Side-chain changes in a minibinder for a BTB domain-containing protein

The target is a BTB domain-containing protein from Ictaluridae, possibly a single domain of it: MNYYSYSSQLCDVIIEVEGTHFHAHRSVLCELSPYFRALFVRWNSPGQFIYTIPGVAQKIMKSIIQYGYSQRIRITRKNVQALLEAADYLLVEDIVHLCGQFLEK

The starting design is a helical minibinder of 91 residues: SEEERKKLEESIKAINFLKPYIDALMEMAKNPTESQRKKILSQLDKAIELAKKGNVNPKAIEHLEKARELFKNGKPHEDVGKELEAARDLL

Co-folded model of the target and the binder:
Amino acid sequence: MNYYSYSSQLCDVIIEVEGTHFHAHRSVLCELSPYFRALFVRWNSPGQFIYTIPGVAQKIMKSIIQYGYSQRIRITRKNVQALLEAADYLLVEDIVHLCGQFLEK
Amino acid sequence: SEEERKKLEESIKAINFLKPYIDALMEMAKNPTESQRKKILSQLDKAIELAKKGNVNPKAIEHLEKARELFKNGKPHEDVGKELEAARDLL
């Protein structure tokens, strides 16, 4: 049984960034950031499954969401500033910290 | 016009993002560590920047700026929270 193919069928939320849809789990995003916790607990509209996040590039959002699942993120000289800005914007403290450590090198 | 429609859509997107963002900041501000205080201050600046770019209610922006000043100056989190709540409610 392919564990990963079955987890995509259990997704309960869509994050839309720059017209791209990312299927995810609310519980994963809530653990990732207090922003998503507030969004899904207090500001959830009945029946709303798609949430648009302005001001974040789709490649960066993909990396942040994947971090929520794997606890791993690829930080490079090319992406660190965009990752830091987006993580700070979305209140993802783990990634802000990792970007800070990368930049101290 | 199409230009006015796009402007309105950007404002609505900013408002919808800001409301849960402000709620998250209110919670984080209740008992922050010293390292968290620096981060929260930066994130209050981001909220103000987004609100300005989204052309939201200027009174909401004033409340965000007041919340930032109160937080920077170490004022009680209840006072910071009242300003953040006022900003959120005016969005």
């Amino acid at each position: 049984m392919n564990y990963y193919s079955y987890s995509s069928q259990l997704c309960d939320v869509i994050i839309e960034v720059e017209g791209t849809h990312f299927h995810a789990h609310r519980s994963v995003l809530c653990e990732l950031s207090p922003y998503f916790r507030a969004l899904f607990v207090r500001w959830n509209s009945p029946g709303q499954f798609i949430y648009t996040i302005p001001g974040v590039a789709q490649k960066i959002m993909k990396s942040i969401i994947q971090y929520g699942y794997s606890q791993r993120i690829r930080i490079t000289r090319k992406n660190v500033q965009a990752l830091l800005e987006a993580a700070d914007y979305l209140l993802v403290e783990d990634i802000v910290h990792l970007c800070g450590q990368f930049l101290e090198k | 016009s199409e230009e006015e429609r796009k402007k309105l859509e950007e404002s609505i997107k900013a408002i919808n993002f800001l409301k849960p963002y402000i709620d998250a900041l209110m919670e984080m501000a209740k008992n922050p560590t010293e390292s968290q205080r620096k981060k929260i201050l930066s994130q209050l600046d981001k909220a103000i920047e987004l609100a300005k770019k989204g052309n939201v209610n200027p009174k909401a922006i004033e409340h965000l700026e007041k919340a930032r000043e109160l937080f920077k100056n170490g004022k009680p989190h209840e006072d910071v929270g009242k300003e953040l709540e006022a900003a959120r409610d005016l969005l």

All structures, and all gains, losses and neutral effects described here, are computed estimates rather than measurements.

The binder's first helix lays F17, P20, Y21 and A24 across a largely nonpolar target surface that includes P34, Y35, L39, Y89 and L91. On the same helix, K19 touches target W43, and D23 pairs with target R42. From the second helix, K39 forms a salt bridge with target E93, and Q43 hydrogen-bonds to target D88. Every substitution is in the binder, and each variant is built on and compared with the reference, the best design so far.

Do K19->I, Y21->H and Q43->R together improve or worsen binding?

Result: They are predicted to worsen it. In the reference, these positions touch target W43, Y35, L91 and D88. The variant has no reliable pose, so its contacts are unknown and no single substitution can be blamed.

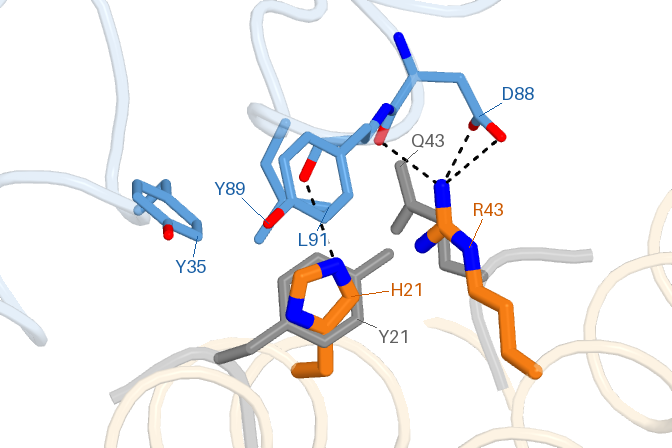
Y21->H and Q43->R near target Y35, D88, Y89 and L91, with old side chains gray, new ones orange and target residues blue. Each close-up shows one of several predicted models, with close polar atoms joined by dashes; a bond that most other predictions lack is treated as absent in the text.

Does K19->A do anything to binding at all?

Result: Not really; the prediction is neutral. Alanine still touches target W43, suggesting that lysine's length and charge add little. The reference stays.

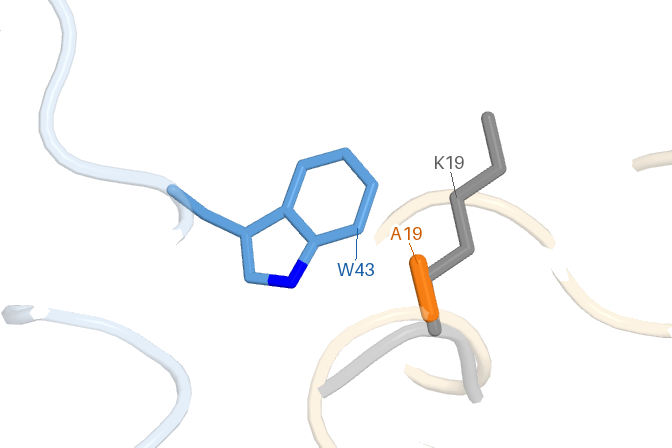
K19->A beside target W43.

Is a variant with P20->E, Y21->W and A24->G worth synthesizing for tighter binding?

Result: No, it is predicted to bind far worse, and no dependable pose emerges. Binder P20 ordinarily nestles among target Y35, A38, L39 and W43. A charge there, a larger ring at 21 or a helix-loosening glycine beside target P34 could each be responsible.

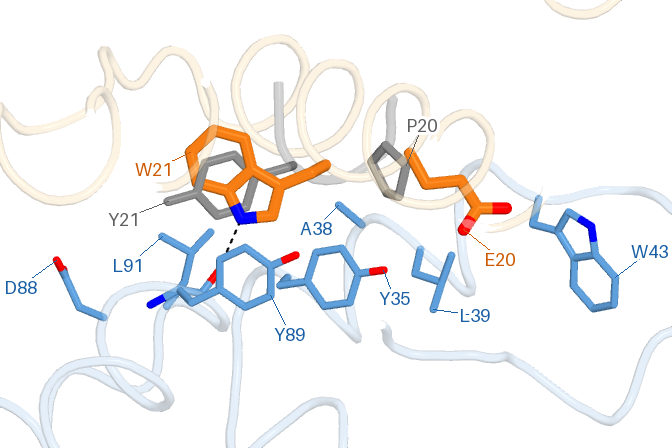
P20->E and Y21->W near target Y35, A38, L39, W43 and L91.

After K19->I alone, does the binder hold the target more or less avidly?

Result: Less avidly, by the computation. Lysine rests against target W43, but the isoleucine variant cannot be placed with confidence. Since alanine is tolerated, the branched side chain may be the trouble, rather than the lost charge.

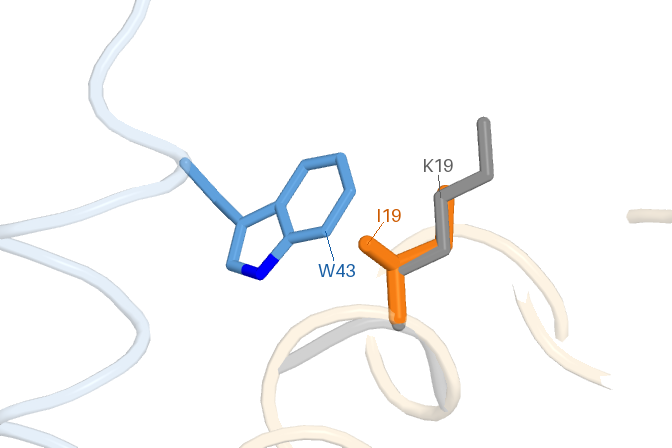
K19->I beside target W43, with the variant laid onto the reference pose.

Can you tell me whether K39->R improves or worsens binding?

Result: It greatly improves predicted binding. Arginine keeps the salt bridge to target E93 and also packs against E93 and V96, while binder Q36 gains a hydrogen bond to E93. Its longer reach and flat, charged head plausibly suit an acid with a nonpolar neighbor. This variant becomes the reference.

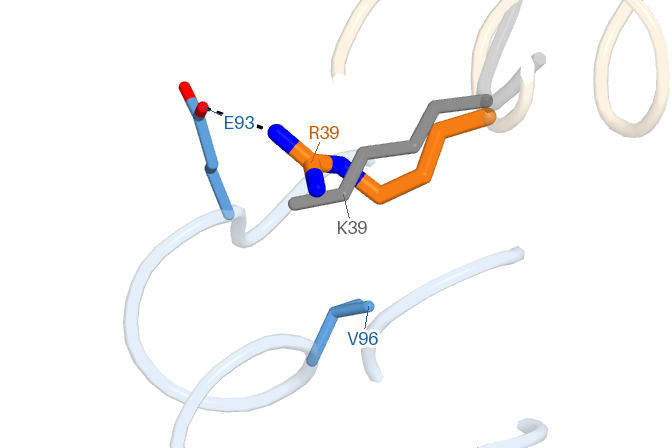
K39->R with target E93 and V96.

Does D23->V have any effect on binding?

Result: Yes, it weakens it in the model. Aspartate makes a salt bridge with target R42 and a hydrogen bond to W43. Valine touches target A38 and R42 but can form neither bond, which probably explains the loss.

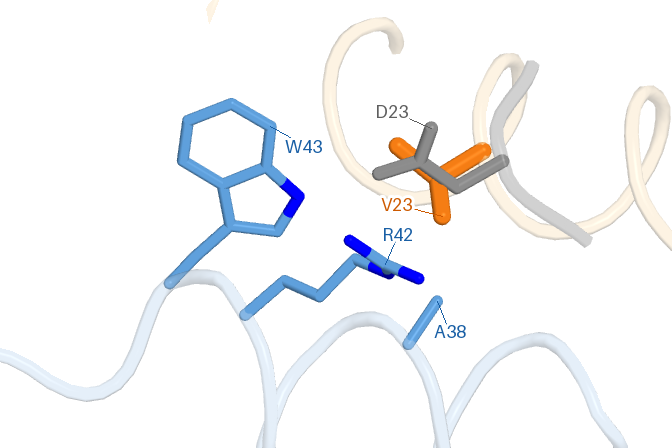
D23->V with target A38, R42 and W43.

Would a variant with K7->E, L44->I and K46->R be worth making?

Result: Likely yes, as it is predicted to bind better. Binder positions 7 and 44 have no lasting target contact before or after. Neither does K46, but R46 forms a salt bridge with target D88 and lies against Y89. That makes it the likeliest contributor, though it is not tested alone. All three substitutions enter the reference.

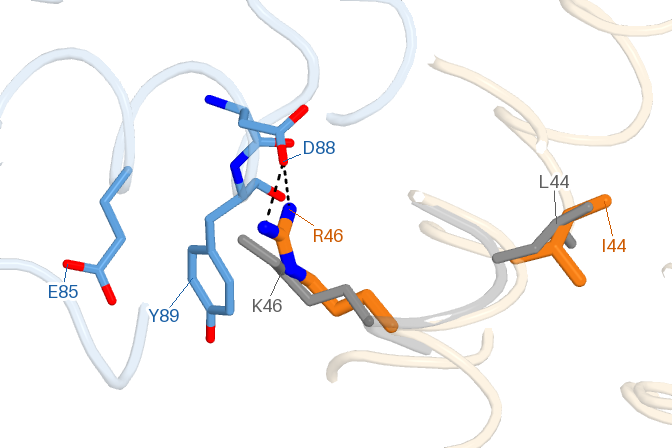
K46->R and L44->I, with target E85, D88 and Y89.

After Y21->V, is binding more or less avid?

Result: Far less avid, the model suggests. Tyrosine spans target Y35 and L91, whereas valine reaches only Y35. Being nonpolar is apparently not enough without the size to cover both.

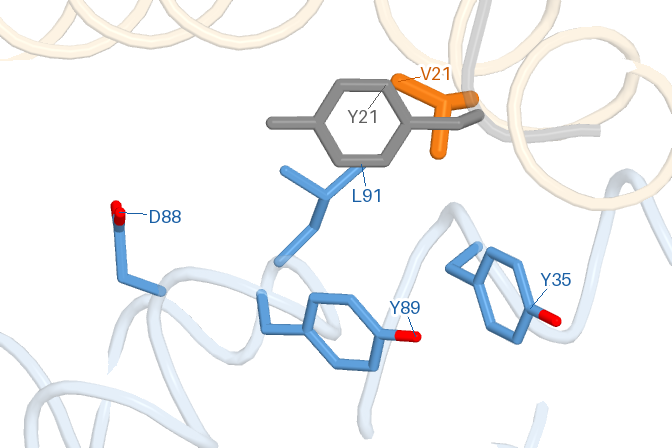
Y21->V with target Y35, D88, Y89 and L91.

Do F17->N, P20->A and A24->L improve or worsen binding?

Result: They worsen predicted binding sharply and leave the pose uncertain. The variant swaps the ring lying on target Y35 and Y89 for a polar group, trims the proline beside L39 and W43, and adds bulk at P34. These effects cannot be separated.

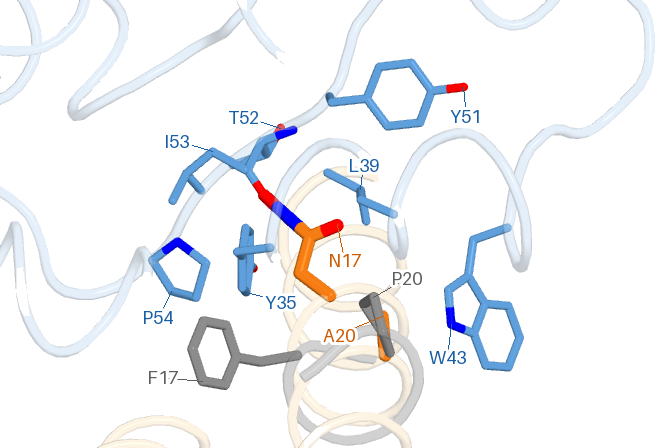
F17->N and P20->A near target Y35, L39, W43, I53 and P54.

Does R39->K do anything to binding?

Result: Yes, it is computed to weaken it greatly. Lysine retains both the salt bridge to target E93 and the contact with V96, so the contacts do not explain the drop. Still, the swap in either direction favors arginine, perhaps for the richer hydrogen bonding its head allows.

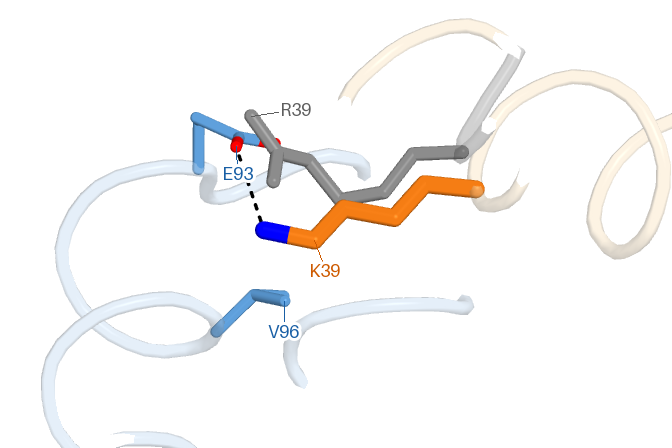
R39->K with target E93 and V96.

For tighter binding, is the F17->M, M28->F and R46->L variant worth synthesizing?

Result: No, it is expected to bind much worse. Binder M17 keeps target Y35 and Y89 and adds P54. Binder F28 keeps target L91 but trades P34 for E93, and L46 stays on target Y89 without the salt bridge to D88. That lost pairing is a plausible cause, but not an isolated one.

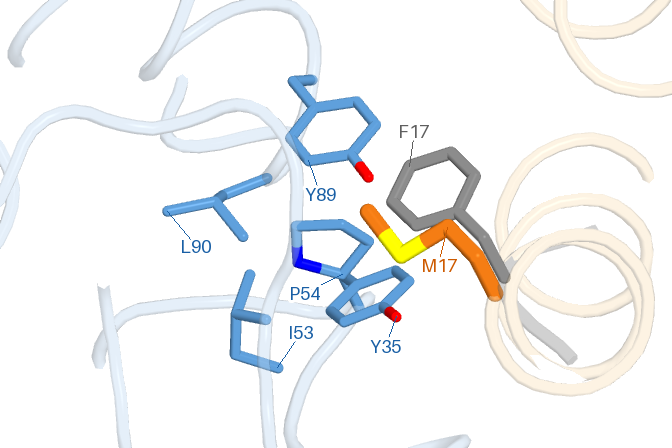
F17->M with target Y35, I53, P54, Y89 and L90.

Does E65->K leave the binder gripping more or less avidly?

Result: More avidly, it seems from the model. This third-helix position makes no persistent target contact with either residue. Elsewhere, binder K13 picks up target P54 and binder F17 picks up L90. The effect looks indirect, and its cause is unclear. K65 joins the reference.

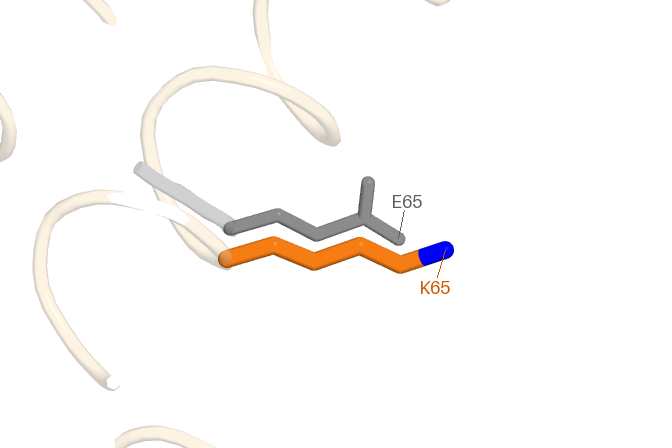
E65->K, with no target residue close enough to draw.

Can you tell me whether P20->W helps or harms binding?

Result: It is predicted to harm it badly, with no trustworthy pose remaining. Proline fits among target Y35, A38, L39 and W43, and tryptophan is probably too large for that space.

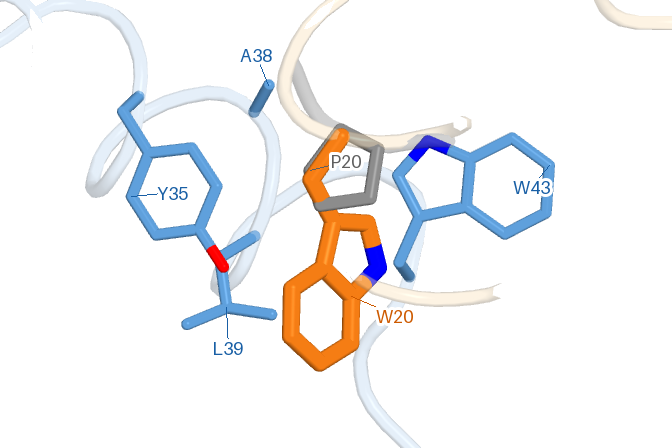
P20->W laid onto the reference pose, with target Y35, A38, L39 and W43.

Do Y21->L, A24->V and Q36->N change binding at all?

Result: Yes, predicted binding weakens greatly. Binder L21 keeps target L91 but loses Y35, while V24 touches both P34 and L91. The shorter N36 loses its hydrogen bond to target E93. Binder M28 also leaves target P34 and L91, and the R39 salt bridge disappears, so the disruption spreads beyond the substituted positions.

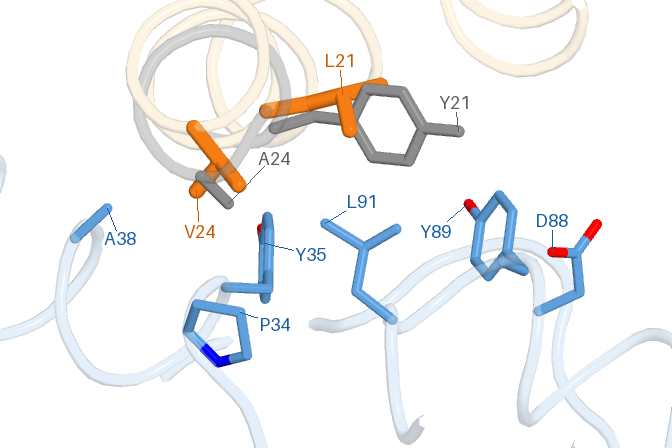
A24->V and Y21->L near target P34, Y35, A38 and L91.

Is a variant carrying K19->P, R46->K and E49->K worth making?

Result: No, the prediction is far weaker binding. Binder P19 still touches target W43, and position 49 remains out of contact. Binder K46 pairs with target D88 but loses Y89, and F17 slips off target P54 and L90. A second proline beside P20 may distort the helix, though its share of the loss is unknown.

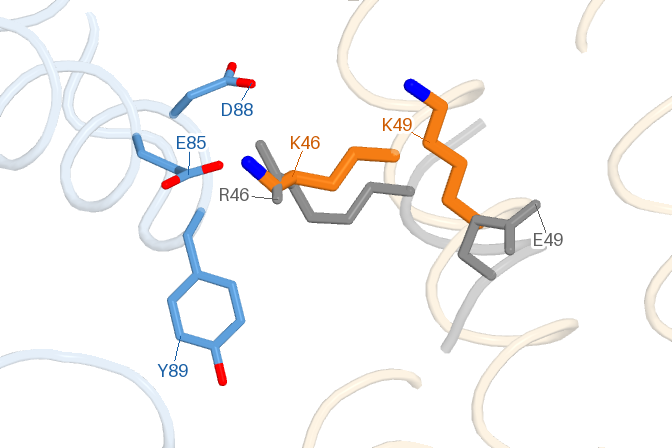
R46->K and E49->K, with target E85, D88 and Y89.

After R88->Q, does the binder bind more or less avidly?

Result: Apparently neither; computed binding is about the same. On the fourth helix, glutamine replaces a like-charge encounter with target R42 with a hydrogen bond and still touches W43. Binder Q36 loses its packing on target E93, which might offset any benefit. The reference keeps R88.

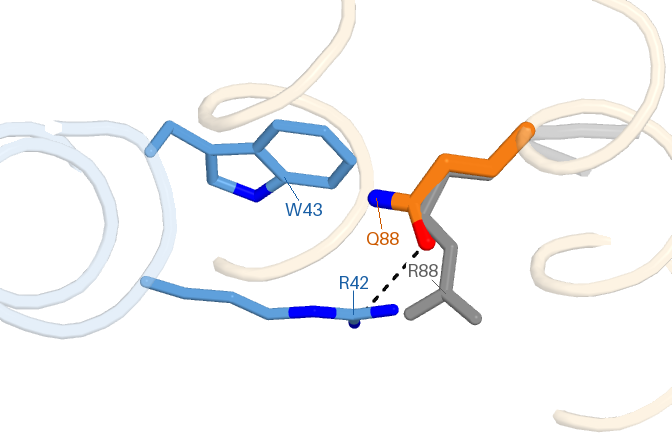
R88->Q with target R42 and W43.

Do K13->R, K19->R and R46->K improve or worsen binding?

Result: They worsen it, according to the prediction. Binder R13 only grazes target P54, R19 stays on W43, and K46 holds neither D88 nor Y89. Binder F17 again loses target P54 and L90. The result fits a preference for arginine at 46 without proving it.

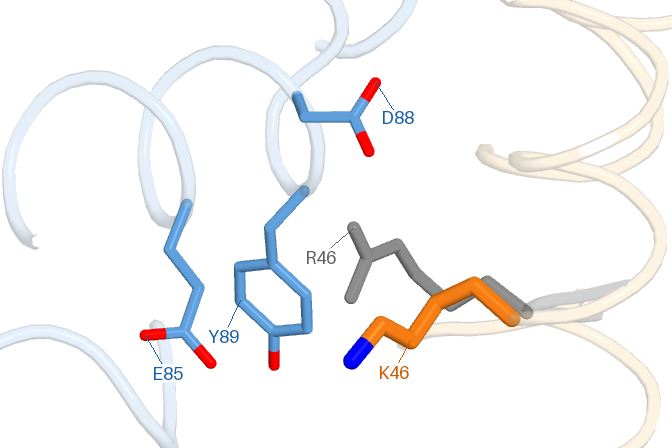
R46->K with target E85, D88 and Y89.

Do P20->F, Y21->V and E27->Q affect binding?

Result: Yes, modelled binding falls steeply, and the pose is unresolved. Y21->V is already costly alone. Phenylalanine may also crowd the space beside target Y35 and W43, and glutamine cannot keep binder E27's salt bridge to target R37.

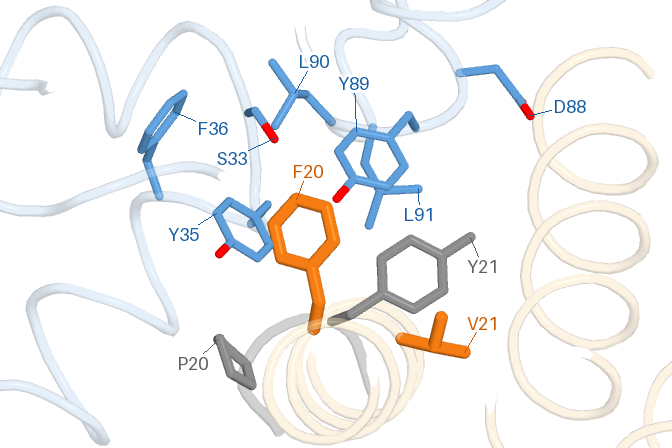
P20->F and Y21->V laid onto the reference pose, near target Y35, F36, Y89, L90 and L91.

The best design overall carries K7->E, K39->R, L44->I, K46->R and E65->K. It has a confidently modelled interface and is predicted to bind far better than the start.

Its sequence is: SEEERKELEESIKAINFLKPYIDALMEMAKNPTESQRKRILSQIDRAIELAKKGNVNPKAIEHLKKARELFKNGKPHEDVGKELEAARDLL

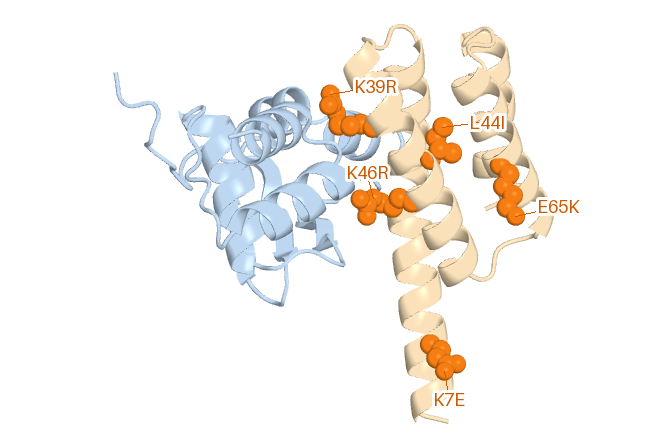
The final complex, with the target pale blue, the binder pale orange and the substituted side chains as orange spheres.

For this target, the predictions favor a closely fitted nonpolar center on the binder's first helix. That means a compact P20 among target Y35, A38, L39 and W43, and a large ring at 21 spanning target Y35 and L91. Binder F17 covers target Y35, P54, Y89 and L90, while A24 and M28 meet P34, though these three are only changed in combination.

Around that center, the predictions favor complementary charges and hydrogen bonds. The best supported are arginine at binder 39 for target E93 and aspartate at binder 23 for target R42 and W43. Arginine at binder 46 probably suits target D88 and Y89, and binder E27, Q36 and Q43 pair with target R37, E93 and D88 respectively. Lysine at binder 65 is favored without direct contact, and there is room for alanine at 19 or glutamine at 88. The predictions argue against isoleucine at 19, great bulk at 20, a small side chain at 21, loss of the acid at 23, and lysine in place of arginine at 39.